Engineer: Which surface of the target does this nanobody cover?

Analyst: Mostly the β-sheet face of the phosphocarrier protein HPr from Eubacterium, with an adjoining loop and helix. Everything said here about structure and binding comes from computational prediction, not measurement.

Engineer: The target sequence is: MIQIDHIISCIDGLHARPAAELANIASEYAIEVYINKDGKIANIKNITEVVGLCAKYGQKISILINGDNEKKSLKTIKKYIEEKL

The starting nanobody, our first parent sequence, is: QWQLVESGGGLVQAGGSLRLSCTASGFTFSTYIMGWYRQTAGNEREWVAAIFPGGLTDYADSVKGRFTISRDNAKNTVYLQMNSLKPEDTAVYYCAAIDPEDYGSGLDADYWGQGTPVTVSS

Predicted structure:
């Protein structure tokens, strides 16, 4: 399992579009992805939970990646997060 | 019927250490995310640490480097080793269990313990 810590730099925060795009990446690599914001943990498969975290500009989240392809997915996920969140 | 039982709380001097334990029953412990939370009087419950089924850990910034969460799936037990304790760590500490696949309770823990009080005196 791999952990990425990120401070949200997108003014719109972790809303439905970034959540859906992360879910698509997780599906493509057949990996599990969780988002942790201060002990509220959402599975990326449940976009309602992810949006319900209400993670906003300037707030820290942890992105947690698990699966056989976790290392292969890391560069793609990290690039997406840095460019779009 | 599920149960979470915390133990190990008490009174300790600043700079000291405590080890909390939480023993689970009535659910498949190995598939749950386990967490520690704390609460002071008049405040909302604050997240402290979490440990995932695969063994990955995460910590609140305020405890990082001082606290260590671990789990023993054979004993259905999660631990919190608290070192270099400060008066600010004084709280009731709660063990919690989170089913990562349970849509209905998604953002909050599914199960909570009764809490174990920790007091850190100067």
């Amino acid at each position: 399992m791999i952990q990425i810590d990120h401070i949200i730099s997108c003014i719109d925060g972790l809303h439905a579009r970034p959540a859906a795009e992360l879910a698509n990446i997780a599906s493509e690599y057949a990996i599990e992805v969780y988002i942790n914001k201060d002990g509220k943990i959402a599975n990326i498969k449940n976009i309602t939970e992810v949006v319900g975290l209400c993670a906003k500009y300037g707030q820290k989240i942890s992105i947690l990646i698990n699966g056989d392809n976790e290392k292969k997915s890391l560069k793609t996920i990290k690039k997406y997060i840095e460019e779009k969140l | 019927q599920w149960q979470l039982v915390e133990s190990g709380g008490g009174l300790v001097q600043a700079g000291g250490s405590l080890r909390l334990s939480c023993t689970a029953s009535g659910f498949t412990f190995s598939t749950y995310i386990m967490g520690w939370y704390r609460q002071t009087a008049g405040n909302e419950r604050e997240w402290v640490a979490a440990i995932f089924p695969g063994g990955l850990t995460d910590y609140a910034d305020s405890v990082k480097g001082r606290f260590t969460i671990s789990r023993d799936n054979a004993k259905n037990t999660v631990y919190l080793q608290m070192n270099s304790l400060k008066p600010e760590d004084t709280a009731v500490y709660y063990c919690a269990a989170i089913d990562p696949e349970d849509y209905g309770s998604g953002l909050d823990a599914d199960y909570w313990g009764q809490g174990t009080p920790v007091t850190v005196s100067s």

Numbering runs sequentially along each chain, without an antibody scheme. In the binder's CDR3, Gly106 grazes target Ile41 and Glu49. If we change glycine 106 to serine, do we lose affinity?

Analyst: No, predicted affinity is kept. Serine makes no lasting contact, although binder Leu107 gains packing against target Lys40 and Ala42. The parent sequence stays.

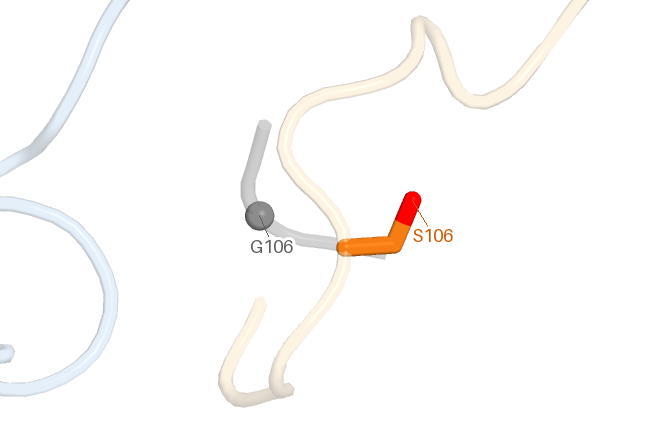
Glycine 106 to serine, with the old binder laid onto the new pose; close-ups show old side chains gray, new ones orange and any nearby target residues blue. Only one of the repeated predictions is pictured each time, with dashes for its possible hydrogen bonds; some don't hold up in repeat predictions, and the text doesn't count them.

Engineer: Asp108 in CDR3 forms a salt bridge with target Lys40. Does aspartate 108 to glutamate weaken binding?

Analyst: No, modelled binding looks unaffected. The longer side chain loses the bridge, which suggests that this pairing contributes little here. We keep aspartate.

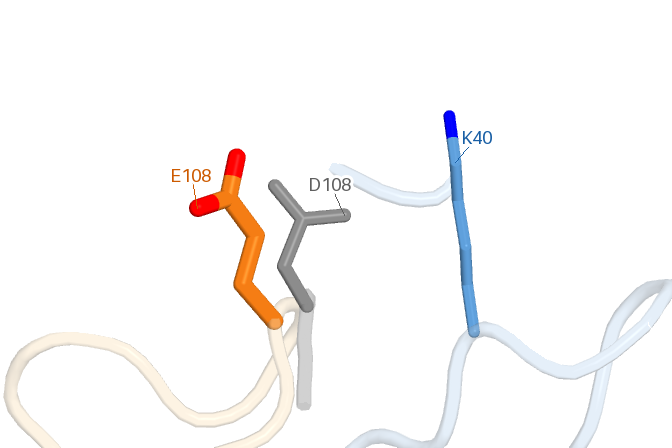
Aspartate 108 to glutamate, with target Lys40.

Engineer: CDR3's Glu101 sits near the like-charged target Glu32. Should glutamate 101 to proline, together with glycine 106 to isoleucine, go into the affinity-maturation round?

Analyst: No; the pair is predicted to undermine binding. No reliable pose emerges. Proline could restrict the loop or isoleucine could crowd it, but this variant cannot separate the two.

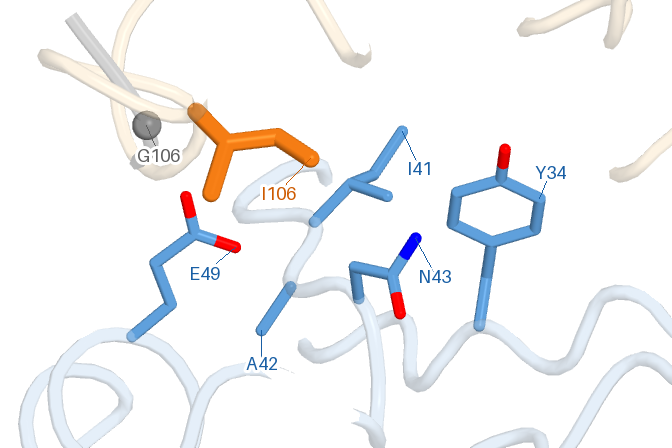
Glycine 106 to isoleucine, with target Tyr34, Ile41 and Glu49.

Engineer: Asp102 in CDR3 only brushes target Glu49. What does aspartate 102 to serine do to affinity?

Analyst: The prediction leaves it alone. Serine touches Glu49 just as lightly, so this charge probably matters little. The mutation is not carried forward.

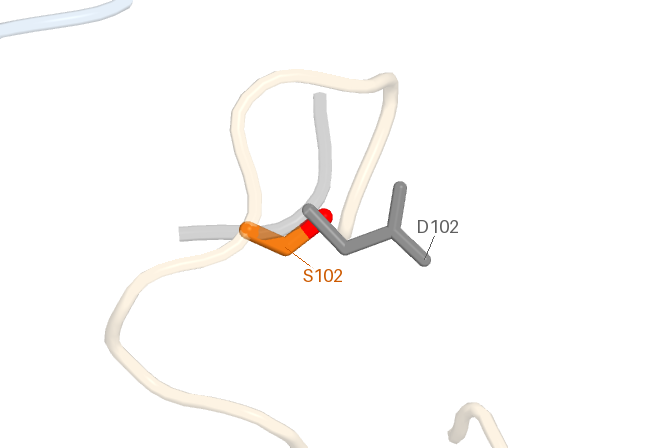
Aspartate 102 to serine, with no target residue close enough to draw.

Engineer: In CDR2, Asp58 hydrogen-bonds to target Gln3, Asn36 and Ser62, but lies near the target's negative Asp5. Is the aspartate 58 to threonine variant worth pursuing?

Analyst: No, it is expected to bind worse, and it has no dependable pose. Those hydrogen bonds probably outweigh any relief from removing the charge.

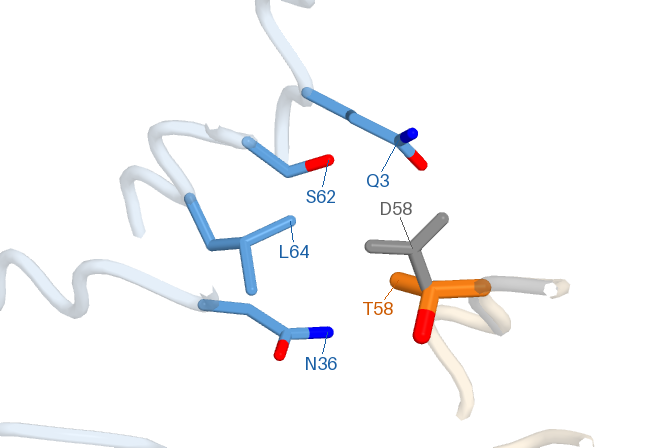
Aspartate 58 to threonine, laid onto the parent's pose, with target Gln3, Asn36 and Ser62.

Engineer: Ile98 in CDR3 lightly touches target Gly39 and Ile41. If we combine isoleucine 98 to leucine with aspartate 58 to threonine, do we lose affinity?

Analyst: Yes, computed affinity falls, and the binder's placement is again uncertain. Threonine alone already does this, so leucine offers no evident rescue, and its own effect is unknown.

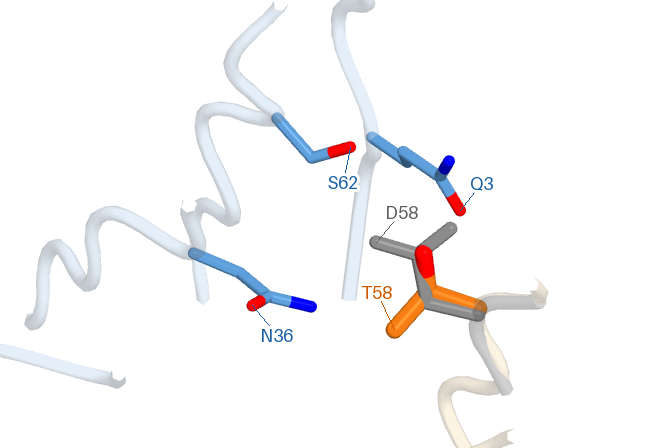
Aspartate 58 to threonine in the double variant, laid onto the parent's pose, with target Gln3, Asn36 and Ser62.

Engineer: At that same hydrogen-bonding position, does aspartate 58 to glutamate weaken binding?

Analyst: Yes, it is predicted to, with no trustworthy pose. The charge is retained but reaches one carbon farther. Taken with threonine, this suggests that the site needs a carboxylate at aspartate's length.

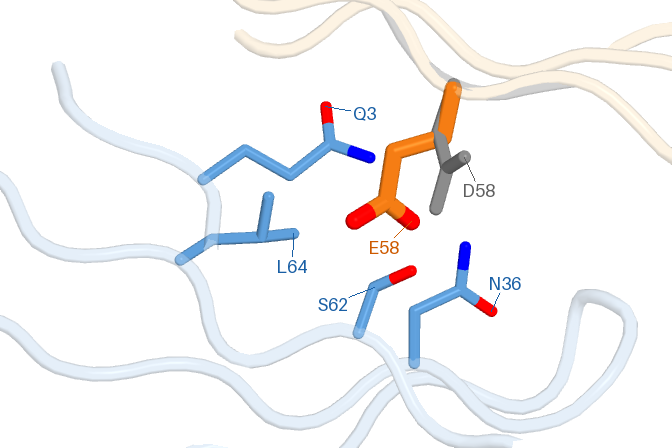
Aspartate 58 to glutamate, laid onto the parent's pose, with target Gln3, Asn36 and Ser62.

Engineer: Back to binder Gly106, beside target Ile41 and Glu49. Should glycine 106 to phenylalanine go into the maturation round?

Analyst: No; in the model it seems to undermine binding. The complex has no settled arrangement to inspect. Since serine is tolerated, the ring may simply be too bulky for this part of the loop.

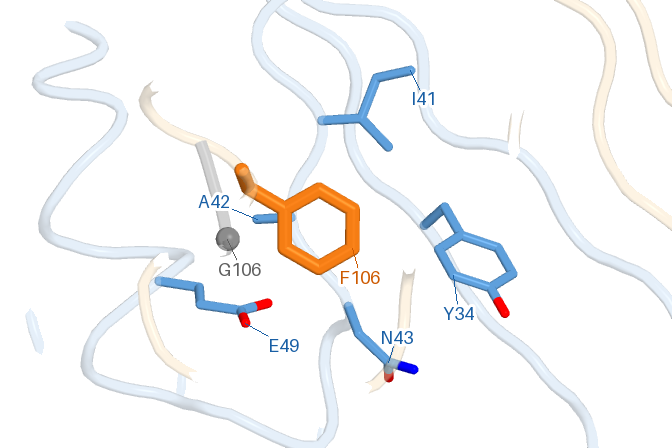
Glycine 106 to phenylalanine, with target Tyr34, Ile41 and Glu49.

Engineer: Phe52 in CDR2 rests against target Met1, Tyr34, Ile41 and Leu64. What does phenylalanine 52 to isoleucine do to affinity?

Analyst: Predicted affinity stays about the same. Isoleucine reaches only Tyr34, while binder Leu56 and Pro100 lose their packing on target Gln3 and Tyr34, respectively. Gains elsewhere may compensate: binder Lys64 forms a salt bridge with target Asp5, and binder Leu107 meets target Lys40. The parent sequence keeps phenylalanine.

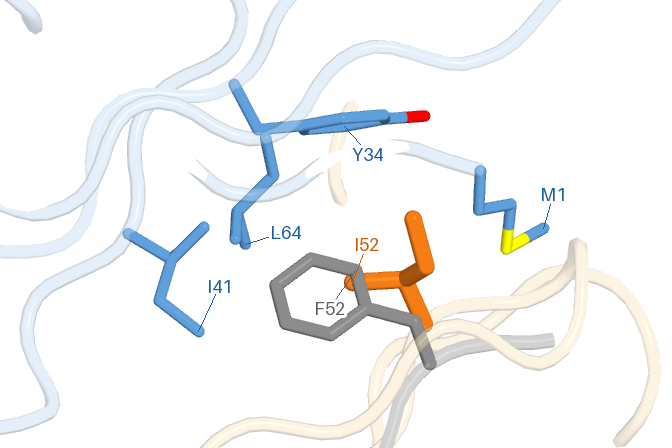
Phenylalanine 52 to isoleucine, with target Met1, Tyr34, Ile41 and Leu64.

Engineer: Gly104 in CDR3 has no consistent contact with the target. Is the glycine 104 to serine variant worth pursuing?

Analyst: Yes, it is predicted to bind better, and it becomes the parent sequence. Serine makes no stable contact either. Binder Leu107 gains packing on target Lys40 and Ala42, but that also happens with serine at 106, without benefit, so the contacts don't explain the gain. Serine might steady the loop.

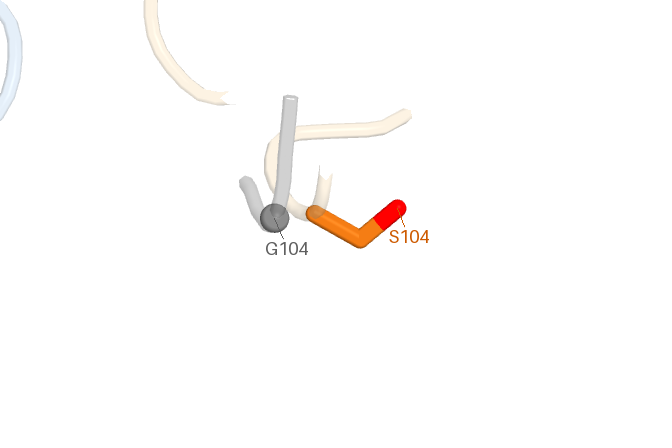
Glycine 104 to serine, with no target residue close enough to draw.

Engineer: In this parent's CDR3, Pro100 lies against target Tyr34, and Tyr103 against target Asn43, Asn46 and Glu49. If we change proline 100 to lysine and tyrosine 103 to arginine, do we lose affinity?

Analyst: No, we gain predicted affinity, and both mutations join the parent sequence. Lys100 keeps the Tyr34 packing and adds a salt bridge to target Glu32. Arg103 packs against Glu49, forms a salt bridge with it, and hydrogen-bonds to the backbone of target Ile41. Positive side chains plausibly suit these two glutamates, though neither mutation can be credited alone.

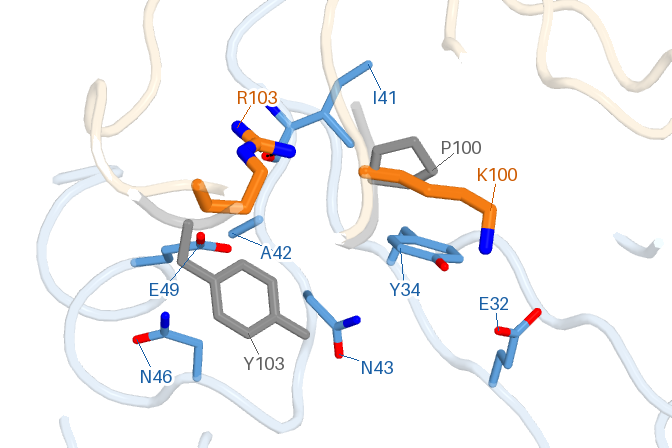
Proline 100 to lysine and tyrosine 103 to arginine, with target Glu32, Tyr34, Ile41 and Glu49.

Engineer: Binder Phe52 still covers target Met1, Tyr34, Ile41 and Leu64. Does phenylalanine 52 to aspartate weaken binding?

Analyst: Yes, modelled binding is far weaker, and no credible pose remains. Given that isoleucine is tolerated, this patch probably needs a hydrophobic partner. Burying a carboxylate there would strip away its water with little in return.

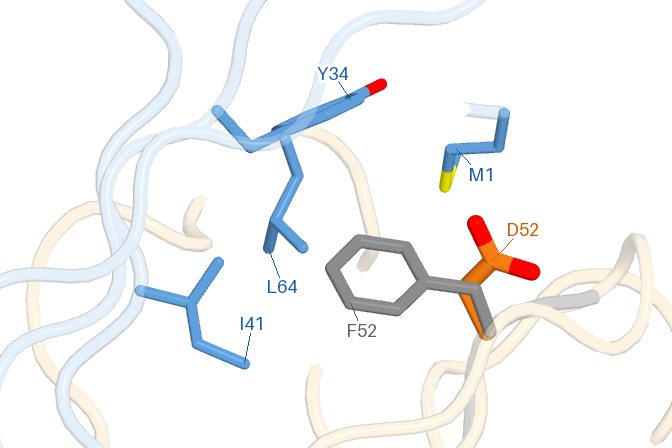
Phenylalanine 52 to aspartate, laid onto the parent's pose, with target Met1, Tyr34, Ile41 and Leu64.

Engineer: Ile33 in CDR1 packs against target Ile41. Should isoleucine 33 to leucine go into the maturation round?

Analyst: No; it is expected to undermine binding. Leucine still meets Ile41, but binder Phe52 loses target Met1. Binder Lys100 also leaves target Glu32 for Glu49 and the Ile41 backbone. The different branching may shift how the neighbouring loops sit.

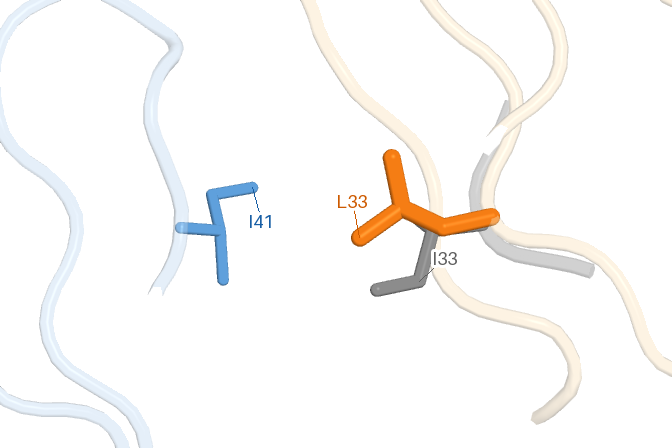
Isoleucine 33 to leucine, with target Ile41.

Engineer: Leu107 in CDR3 contacts target Lys40, Ala42, Glu49, Gly52 and Leu53. What does leucine 107 to glycine do to affinity?

Analyst: It raises computed affinity, and this variant becomes the parent sequence. The side-chain packing goes, but Gly107 makes a backbone-to-backbone hydrogen bond with target Ile41. Binder Asp61, Ile98 and Asp108 gain packing on target Lys60, Ile41 and Lys40, respectively. Removing the side chain probably lets the loop settle closer to the strand, so a residue with many contacts can still be in the way.

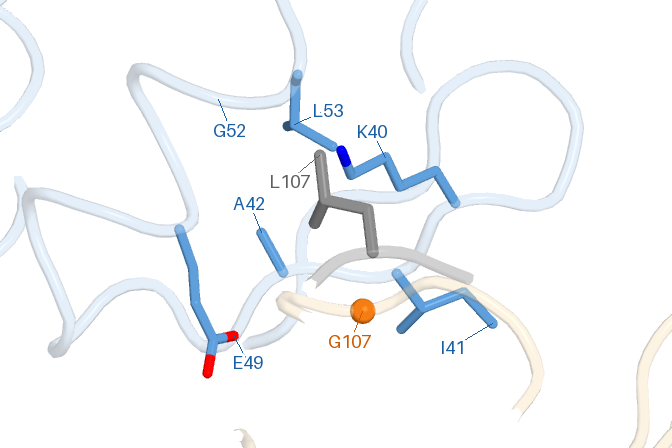
Leucine 107 to glycine, with target Lys40, Ile41, Ala42, Glu49, Gly52 and Leu53.

Engineer: Binder Gly106 now skims target Lys40 and Glu49. Is the glycine 106 to valine variant worth pursuing?

Analyst: No, it is predicted to bind far worse. Valine packs against target Glu49, Gly52 and Leu53, but binder Arg103 loses its Glu49 packing and its hydrogen bond to target Ile41. Binder Asp61 also stops packing on target Lys60. Bulk here seems to displace more useful contacts, which fits the earlier isoleucine and phenylalanine variants and the tolerance of small serine.

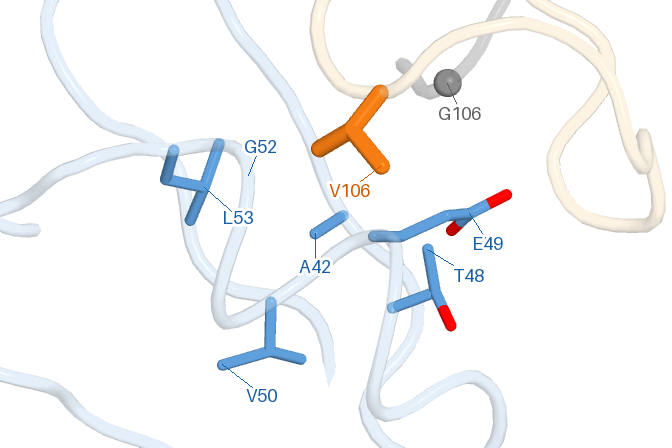
Glycine 106 to valine, with target Glu49, Gly52 and Leu53.

Engineer: Binder Ile98 now rests on target Ile41. If we change isoleucine 98 to lysine, do we lose affinity?

Analyst: Yes, predicted affinity falls sharply. Lysine keeps the Ile41 contact and forms a salt bridge with target Glu49, yet binder Arg103 loses its hydrogen bond to the Ile41 backbone. Binder Tyr37 and Asp61 lose packing on target Gly39 and Lys60, and binder Glu101 comes near the like-charged target Glu32. Lysine may compete with Arg103 for Glu49 and unsettle the interface.

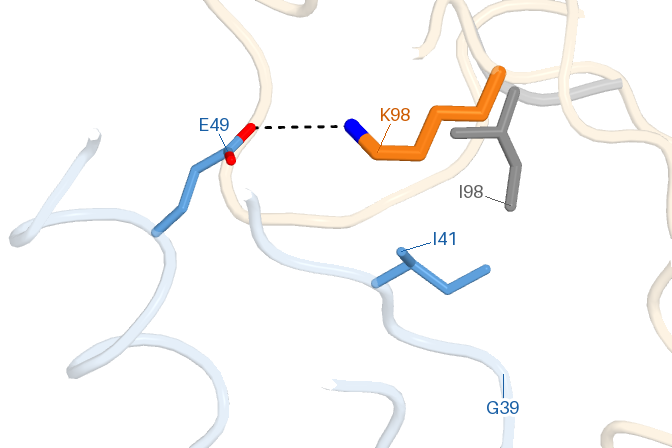
Isoleucine 98 to lysine, with target Gly39, Ile41 and Glu49.

Engineer: Which design comes out best overall?

Analyst: The one combining glycine 104 to serine, proline 100 to lysine, tyrosine 103 to arginine and leucine 107 to glycine. It is predicted to bind far better than the start, with moderate confidence in its modelled interface.

Its sequence is: QWQLVESGGGLVQAGGSLRLSCTASGFTFSTYIMGWYRQTAGNEREWVAAIFPGGLTDYADSVKGRFTISRDNAKNTVYLQMNSLKPEDTAVYYCAAIDKEDRSSGGDADYWGQGTPVTVSS

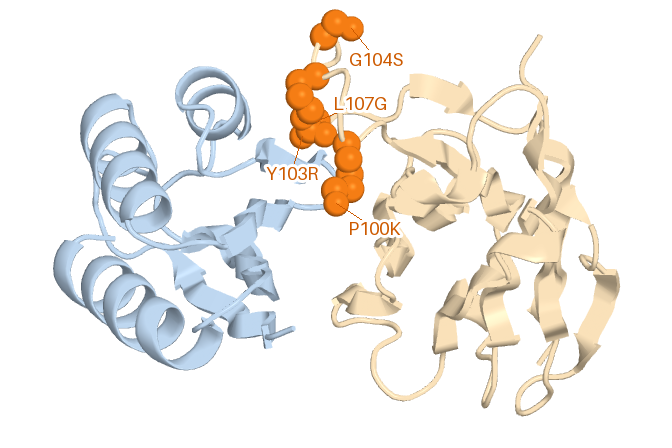
The whole final complex, with the target pale blue, the binder pale orange and side chains that differ from the start as orange spheres.

Engineer: What does this target want from a binder?

Analyst: The predictions favor hydrophobic cover around target Tyr34, Ile41 and Leu64, supplied by binder Ile33, Phe52, Leu56 and Ile98, with isoleucine also acceptable at 52. Beside that patch, they favor aspartate at binder position 58, hydrogen-bonded to target Asn36 and Ser62. Framework Tyr37 and Trp47 meet the target loop around Gly39, though no variant tests them.

In CDR3, the models favor Lys100 and Arg103 together, facing target Glu32 and Glu49, along with serine at 104, a small residue at 106, and glycine at 107 to pair with the backbone of target Ile41.

They disfavor leucine at binder position 33, aspartate at 52, threonine or glutamate at 58, lysine at 98 and bulk at 106. New packing or a new salt bridge appears to be a poor trade when it costs Arg103 its hold on the target's backbone.